# Mutating a minibinder against a Halobacteriovorax MerR protein

Target, a MerR HTH family regulatory protein from Halobacteriovorax (possibly one domain): MKIGELSKKTGVAASAIRYYEKMELLVPRRGDNGYRDYPIEAVELLNLISLAKDLGLSLNEIKTVAKVLATNNPNGKLRKQLEDKMLELDNQIKVIRKFQKNIRNLLDSNCPL

Starting binder, 65 residues: MDFFEIMENLFEALIPIAAARGLKEMIEKLEKIAERLENSSDTPPAMKKIFSKMKSRLKKIKKNL

Modelled complex:
């Protein structure tokens, strides 16, 4: 598809799409007349990039993540550290959920309000 | 690098971050993207399996949020 159609489908500005191409996150094909032609899967890639930016990742960080997992580099250590942090956070979530349940039970069983 | 490999790498990085921050809406958006990739005719069969597993992982995370 052309850059204009990709922009409409994703809500991503054409200028941003061109910048992602410069960052090598998108690899367009050249059509028969030299125009850029983006595959349909580029729609979902742009959606993932947008979500990563919403999480506070810079475009350089997004590029690093996209490439580092393929190269088996120091981010193997980072992945393990993130997995360990996930376990710790999961335990904290369980404590918070238990507290929310206790509050809900008080609201349902008593009428102090 | 293949678009599907880039997307797999982004999922692997984004899922733990969104889960750690308890961002239910973000987990739901990631799940919908994985579902569309799983169901797309343009997605290679091997990648469909990967996105199906990611969709299941995201559903479990969402249930715990």
């Amino acid at each position: 598809m052309k850059i204009g159609e990709l922009s409409k489908k994703t809500g991503v500005a054409a200028s941003a799409i061109r910048y992602y191409e410069k960052m090598e996150l998108l690899v367009p094909r050249r059509g028969d007349n030299g125009y850029r032609d983006y595959p349909i899967e580029a729609v979902e890639l742009l959606n993932l990039i947008s979500l990563a930016k919403d999480l506070g990742l810079s475009l350089n960080e997004i590029k690093t993540v996209a490439k580092v997992l393929a190269t088996n580099n120091p981010n193997g250590k980072l992945r393990k550290q993130l997995e360990d942090k996930m376990l710790e956070l999961d335990n904290q979530i369980k404590v918070i959920r238990k507290f929310q349940k206790n509050i809900r039970n008080l609201l349902d069983s008593n009428c102090p309000l | 690098m293949d678009f599907f490999e880039i997307m797999e790498n982004l999922f692997e990085a984004l899922i733990p971050i969104a889960a750690a921050r308890g961002l239910k809406e973000m987990i739901e958006k990631l799940e919908k993207i994985a579902e569309r990739l799983e169901n797309s005719s343009d997605t290679p069969p091997a990648m469909k399996k990967i996105f199906s597993k990611m969709k299941s992982r995201l559903k479990k995370i969402k249930k715990n949020l």

The binder's first two helices lie against a largely nonpolar target surface including Leu45, Leu48, Leu51, Leu55 and Val65, with Glu41 and Glu44 alongside. All structures and outcomes here are computed predictions, not measurements.

Each round mutates the reference, the best design so far, which is initially the starting binder. Mutated residues are always the binder's, and their contact partners the target's.

## Round 1

Problem: Leu14 packs against target Ala52 and Leu55, Arg36 and Leu37 meet Glu44, and binder Leu65 has no steady partner. How does binding shift with Leu14→Ala, Arg36→Tyr, Leu37→Gln and Leu65→Tyr?

Solution: Predicted binding shifts sharply downward, and no reliable pose emerges. Shrinking Leu14 and removing Arg36's salt bridge could both contribute.

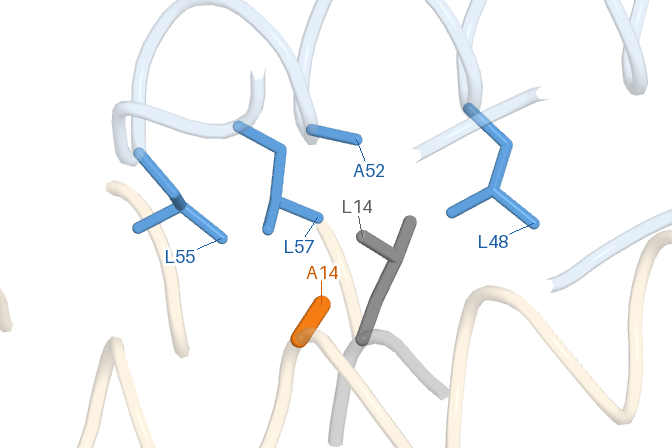
Leu14→Ala near target Ala52 and Leu55, with the old side chain gray, the new one orange and target residues blue. Dashes in these pictures mark polar contacts in a single prediction; the description keeps to bonds found in a majority of the models.

## Round 2

Problem: Leu10 touches target Leu48, Glu12 pairs with Arg79, and Leu14 and Met26 share Leu55. Do Leu10→Arg, Glu12→Gly, Leu14→Met and Met26→Glu make association less stable?

Solution: Yes, much less stable by prediction, with no trustworthy pose. Burying new charges against leucines is probably costly.

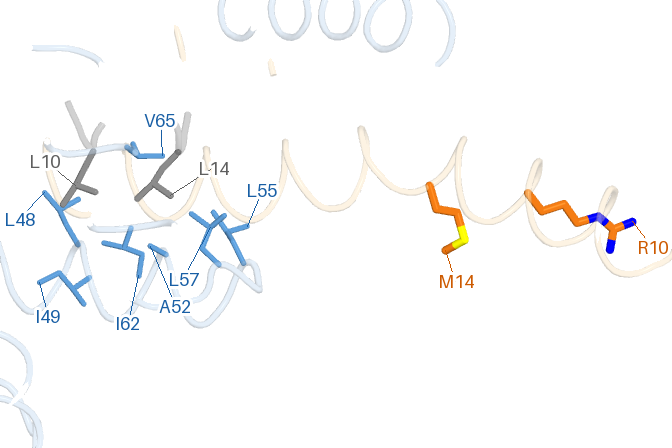
Leu14→Met and Leu10→Arg, overlaid on the earlier pose, near target Leu48 and Leu55.

## Round 3

Problem: Leu10 contacts target Leu48, Ala13 meets Val65, and Ile33 lies against Glu44, Asn47 and Leu48. Where does the variant with Leu10→His, Ala13→Glu and Ile33→Pro stand?

Solution: It is predicted far behind the reference, its placement uncertain. Proline may disrupt the second helix, while histidine and glutamate bring polar groups to nonpolar partners.

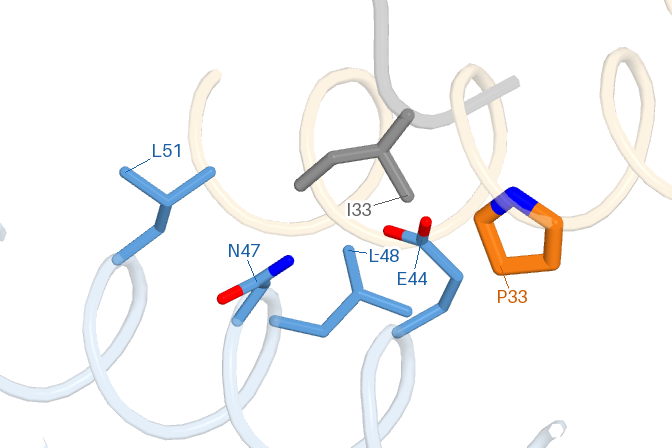
Ile33→Pro, overlaid on the earlier pose, near target Glu44, Asn47 and Leu48.

## Round 4

Problem: Phe4 rests on target Glu41, Ile6 on Leu45, Pro16 grazes Met86, and Ala19 lacks a steady contact. Would Phe4→Leu, Ile6→Glu, Pro16→Leu and Ala19→Thr be a step backward?

Solution: Yes, predicted binding worsens greatly, leaving no dependable pose. A carboxylate beside target Leu45 is one plausible cause.

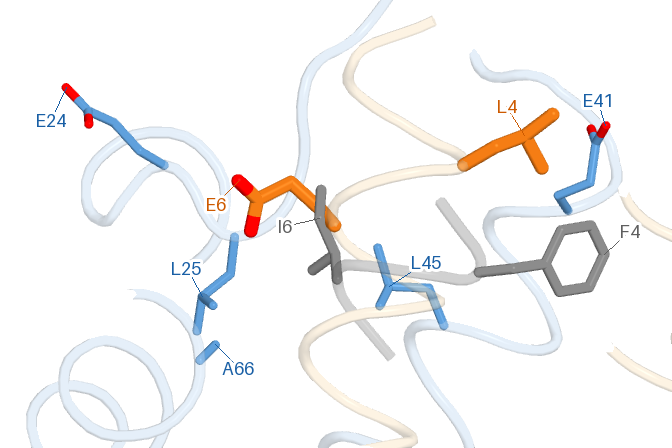
Ile6→Glu and Phe4→Leu near target Glu41 and Leu45.

## Round 5

Problem: Phe11 contacts target Leu48, Met26 spans Leu51 and Leu55, and Asn64 has no steady partner. Does binding shift with Phe11→Leu, Met26→Pro and Asn64→Glu?

Solution: Predicted binding hardly shifts, so the reference stays. Leu11 still covers target Leu48, Pro26 keeps only Leu55, and binder Leu14 gains Leu57. Nonpolar coverage seems sufficiently preserved.

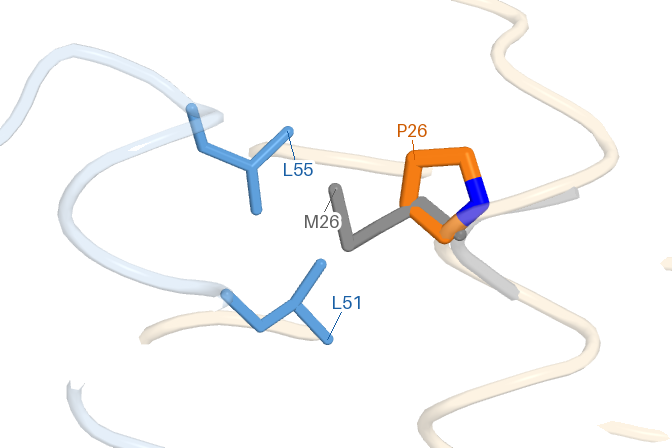
Met26→Pro near target Leu51 and Leu55, with the old binder overlaid on the new pose.

## Round 6

Problem: Ile6 meets target Leu45, Phe11 meets Leu48, Met26 touches Leu51 and Leu55, and Leu37 touches Glu44. Do Ile6→Val, Phe11→Ile, Met26→Ile and Leu37→Met destabilize association?

Solution: Yes, modelled association becomes less stable. Met37 adds target Glu41, but Ile26 loses Leu51, and binder Phe3 and Ile33 lose Val27 and Glu44, respectively. Packing may loosen overall, though losing Leu51 was tolerated in round 5.

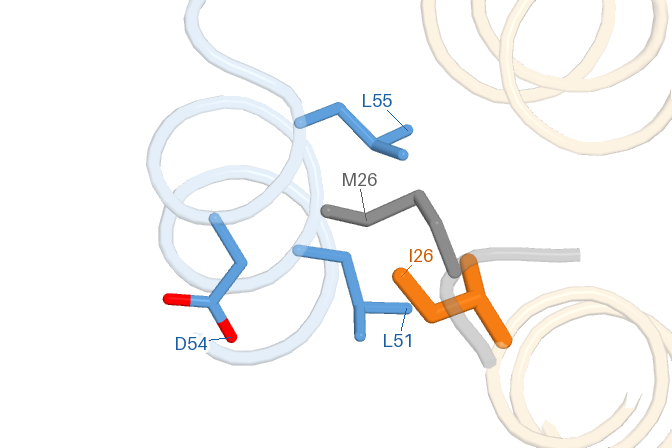
Met26→Ile near target Leu51, Asp54 and Leu55.

## Round 7

Problem: Glu12 pairs with target Arg79, Leu14 contacts Ala52 and Leu55, Ala20 brushes Met86, and Leu23 brushes Leu55. Where do Glu12→Lys, Leu14→Phe, Ala20→Ser and Leu23→Gly leave the binder?

Solution: Far behind the reference, by prediction. Phe14 adds target Leu48 and Leu57, but Lys12 loses the salt bridge and Gly23 has no steady contact. Charge reversal or a crowded ring may outweigh the extra packing.

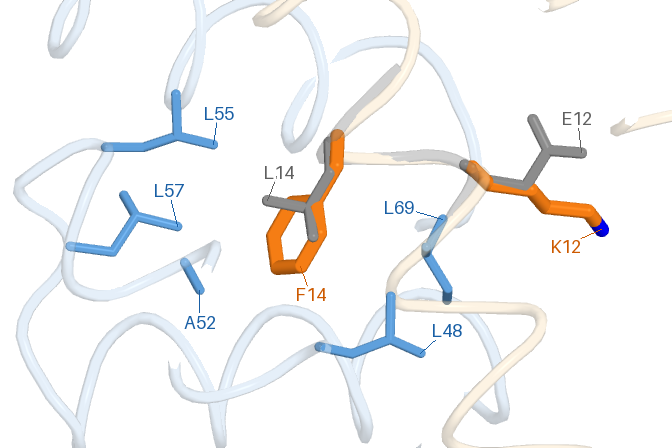
Leu14→Phe and Glu12→Lys near target Leu55 and Leu69, with the old binder overlaid on the new pose.

## Round 8

Problem: Phe3 nestles among target Leu26, Val27, Pro39, Glu41, Ala42 and Leu45. Ile6 touches Leu45, Met7 touches Glu44, Leu45 and Leu48, and Met26 spans Leu51 and Leu55. Would Phe3→Tyr, Ile6→Pro, Met7→Ser and Met26→Ile be a step backward?

Solution: No, the prediction is more like standing still, and the reference remains. Tyr3 hydrogen-bonds to the target's Val27 backbone and Pro6 adds Ala66, while Ser7 barely reaches the surface and Ile26 loses Leu51. Gains and losses may cancel.

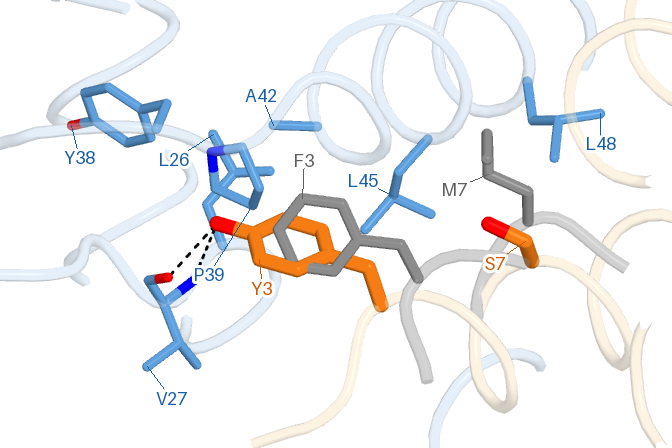
Phe3→Tyr and Met7→Ser near target Val27, Pro39 and Leu45.

## Round 9

Problem: Asn9 hydrogen-bonds to the target's Ala66 backbone, Leu10 contacts Leu48, Pro16 grazes Met86, and Lys29 lies on Leu51. How does binding shift with Asn9→Met, Leu10→Phe, Pro16→Tyr and Lys29→Val?

Solution: Computed binding shifts steeply downward. Phe10 reaches more widely, including target Ile49 and Ile62, but Met9 loses the hydrogen bond and binder Phe3 loses Leu26 and Val27. The larger side chain at position 10 may displace the helix.

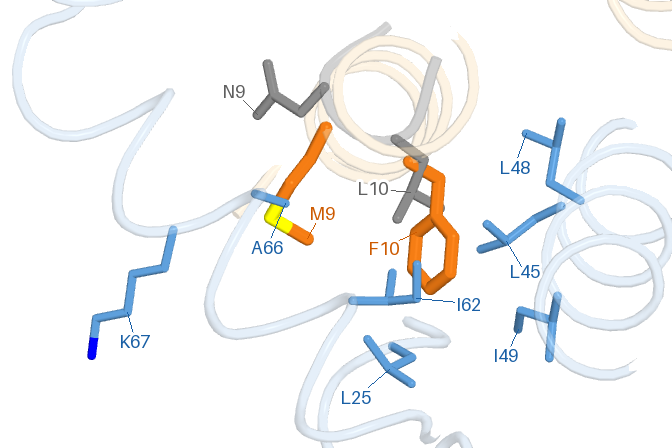
Leu10→Phe and Asn9→Met near target Leu48, Ile62 and Ala66.

## Round 10

Problem: Leu10 sits against target Leu48, Glu12 pairs with Arg79, and Leu37 touches Glu44. Do Leu10→Pro, Glu12→Gln and Leu37→Glu make association less stable?

Solution: Yes, predicted stability falls greatly, and the pose is unresolved. Proline may distort the first helix, glutamine cannot form the salt bridge, and Glu37 could repel target Glu44.

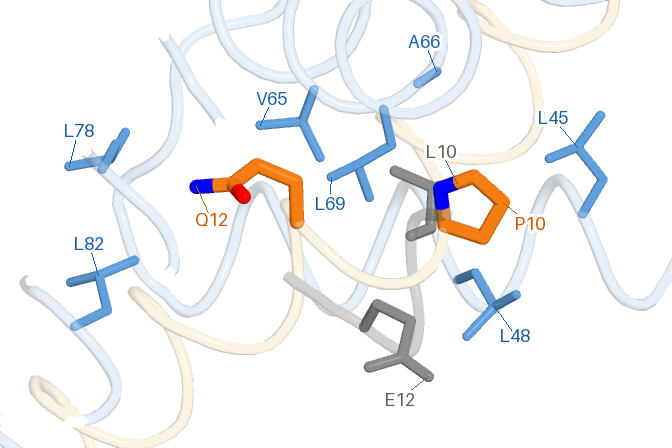
Leu10→Pro and Glu12→Gln, overlaid on the earlier pose, near target Leu48 and Leu69.

## Round 11

Problem: Met1 touches target Ala70, Met7 meets Glu44, Leu45 and Leu48, Asp42 meets Ile40, and Leu58 lacks a steady partner. Where does the variant with Met1→His, Met7→Ala, Asp42→Ser and Leu58→Ala stand?

Solution: It is predicted level with the reference, which stays. The mutated positions make faint contact at most, but binder Ile6 gains target Leu25 and Ala66, and Leu14 gains Leu48. Neighbours apparently compensate for a small residue at position 7.

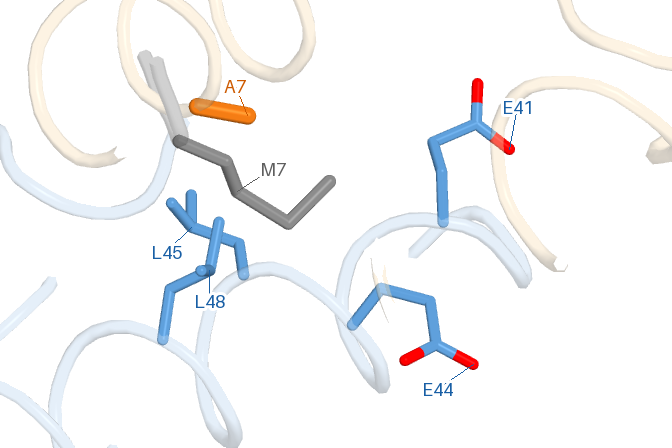
Met7→Ala near target Glu44, Leu45 and Leu48.

## Round 12

Problem: Phe4 lies on target Glu41, while binder Ala18 and Leu65 have no steady contacts. Would Phe4→Trp, Ala18→Lys and Leu65→Arg be a step backward?

Solution: Yes, predicted binding worsens greatly, without a credible pose. Tryptophan may fit poorly, but the contacts do not settle the cause.

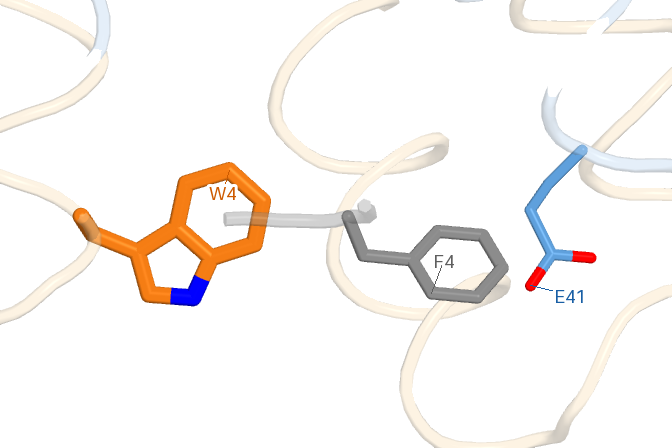
Phe4→Trp, overlaid on the earlier pose, near target Glu41.

## Round 13

Problem: Phe3 fills the pocket around target Val27 and Pro39, binder Ser40 lacks a steady partner, and Asp42 touches target Ile40. Does binding shift with Phe3→Tyr, Ser40→Met and Asp42→Glu?

Solution: Predicted binding shifts upward, and this variant becomes the reference. Tyr3 keeps the pocket contacts and hydrogen-bonds to the Val27 backbone. Met40 reaches target Glu41, Glu42 retains Ile40, and binder Met1 gains Lys67. The hydrogen bond and loop packing may both help; neither is isolated.

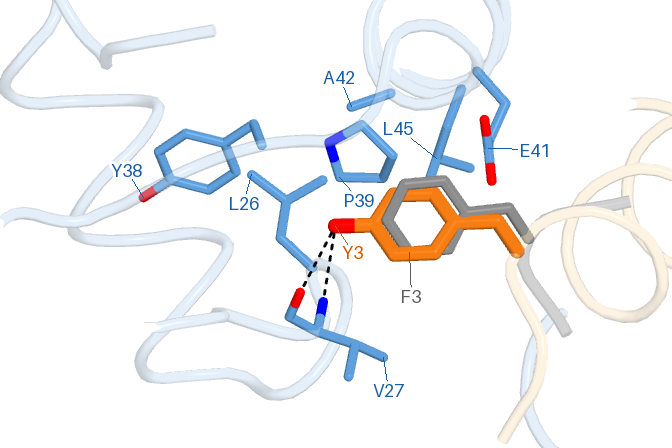
Phe3→Tyr near target Leu26, Val27 and Pro39.

## Round 14

Problem: Leu10 now lightly touches target Leu48 and nearby nonpolar residues, Ala13 meets Val65, and Lys29 and Leu30 share Leu51. Do Leu10→Met, Ala13→Leu, Lys29→Met and Leu30→Glu destabilize association?

Solution: Yes, severely in the prediction, with no reliable pose. Position 13 may lack room for leucine, and Glu30 would put charge against target Leu51.

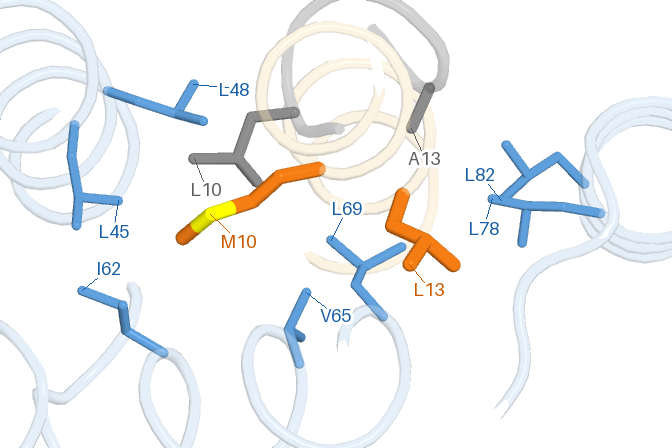
Leu10→Met and Ala13→Leu near target Leu48 and Val65.

## Round 15

Problem: Phe4 contacts target Glu41, Lys29 contacts Leu51, and Leu37 contacts Glu44. Where do Phe4→His, Lys29→Met and Leu37→Pro leave the binder?

Solution: It is predicted far behind the reference and cannot be placed confidently. Proline could disturb the second helix, although every variant replacing Phe4 or Lys29 has also fared badly.

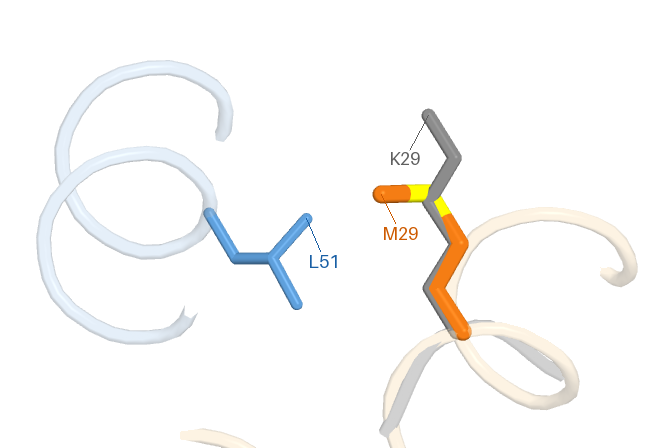
Lys29→Met, overlaid on the earlier pose, near target Leu51.

## Round 16

Problem: Tyr3 occupies the pocket by target Val27, Ile6 touches Leu45 and Ala66, and Leu14 and Ile17 share Leu55. Would Tyr3→Glu, Ile6→Pro, Leu14→Val and Ile17→Met be a step backward?

Solution: Yes, computed binding worsens greatly, with no convincing pose. Pro6 was tolerated in round 8, so losing the ring at position 3 or shortening Leu14 seems likelier to blame.

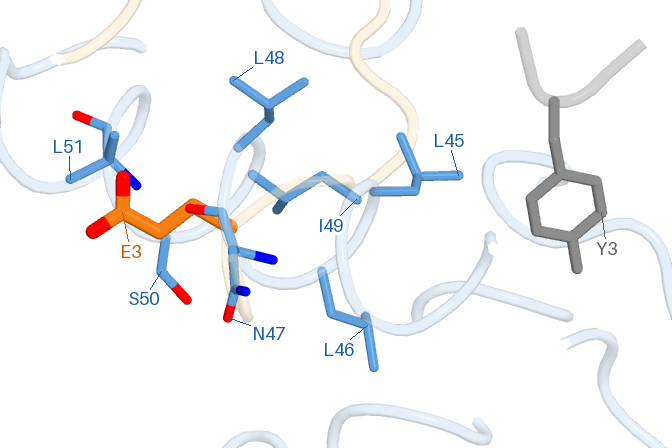
Tyr3→Glu, overlaid on the earlier pose, with target Leu45 and Leu48.

## Round 17

Problem: Ile6 contacts target Leu45 and Ala66, while Glu8 and Met54 have no steady partners. How does binding shift with Ile6→Tyr, Glu8→Ala and Met54→Leu?

Solution: Predicted binding stays about the same, as does the reference. Tyr6 keeps both partners and Ala8 grazes target Arg79. Binder Met7 gains Glu41, while Met1 loses Lys67. Position 6 seems to have room for a ring.

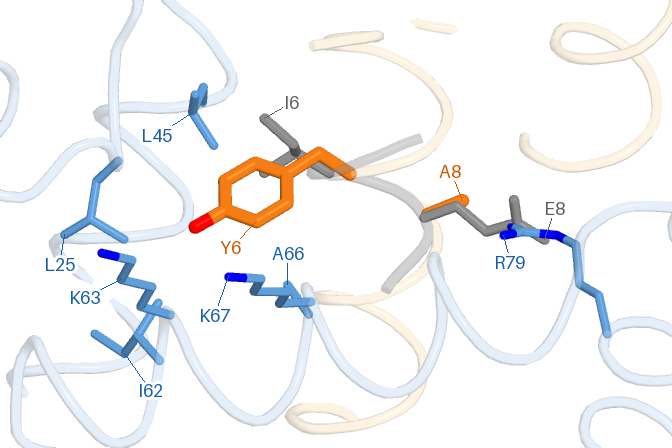
Ile6→Tyr and Glu8→Ala near target Leu45, Ala66 and Arg79, with the old binder overlaid on the new pose.

## Round 18

Problem: Met1 touches target Lys67, Asp2 lacks a steady partner, Ile6 meets Leu45 and Ala66, and Met7 meets Glu44, Leu45 and Leu48. Do Met1→Ser, Asp2→Met, Ile6→Tyr and Met7→Ser make association less stable?

Solution: No, predicted association becomes more stable, and this variant becomes the reference. Met2 covers target Leu26 and Val27, and Tyr6 adds Lys67. Ser1 and Ser7 make only glancing contact, and Tyr3 stops packing against Val27. Since Tyr6 and Ser7 each appeared in level variants, Met2's nonpolar contact is a plausible but unproven source of the gain.

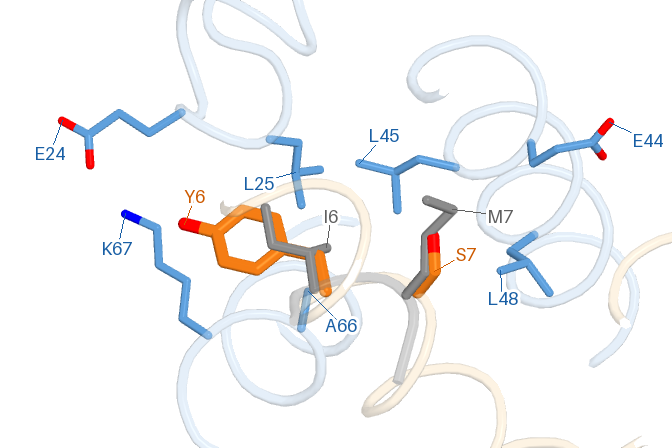
Ile6→Tyr and Met7→Ser near target Leu45, Ala66 and Lys67.

## The final design

The best design combines the mutations of rounds 13 and 18. It is predicted to bind far better than the start, with a confidently modelled interface.

Final sequence: SMYFEYSENLFEALIPIAAARGLKEMIEKLEKIAERLENMSETPPAMKKIFSKMKSRLKKIKKNL

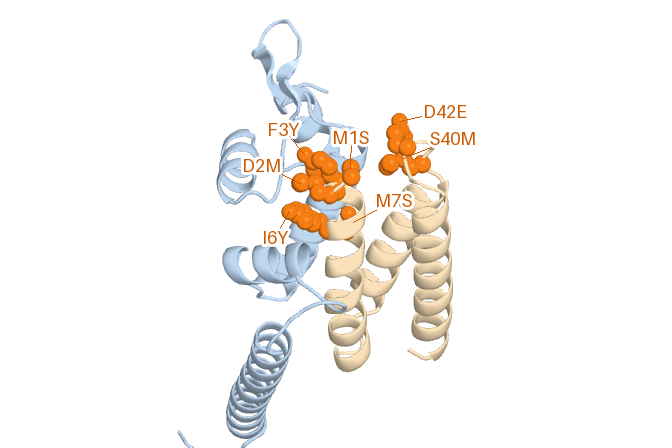
The final complex, with the target pale blue, the binder pale orange and side chains that differ from the start as orange spheres.

## What the target wants

The predictions favor an aromatic residue at binder position 3, with tyrosine also hydrogen-bonding to the target's Val27 backbone. Around it, they favor Met2 against target Leu26 and Val27, Tyr6 against Leu45, Ala66 and Lys67, and Met40 and Glu42 beside Ile40. Position 7 can be small, and positions 11 and 26 accept some nonpolar alternatives.

Along the nonpolar surface, they favor keeping binder Leu10, Ala13 and Leu14, supported by Ile17, Leu30 and Ile33. Phe4, Lys29 and Leu37 also look worth keeping, as do Asn9's hydrogen bond and Arg36's salt bridge. Every variant replacing Glu12 fared badly, although its salt bridge is not among the final contacts.

The predictions argue against new charges facing the target's leucines, prolines at binder positions 10, 33 and 37, and extra bulk at 10, 13 or 14, even when it adds contacts. Because mutations always came in groups, each of these preferences remains an inference.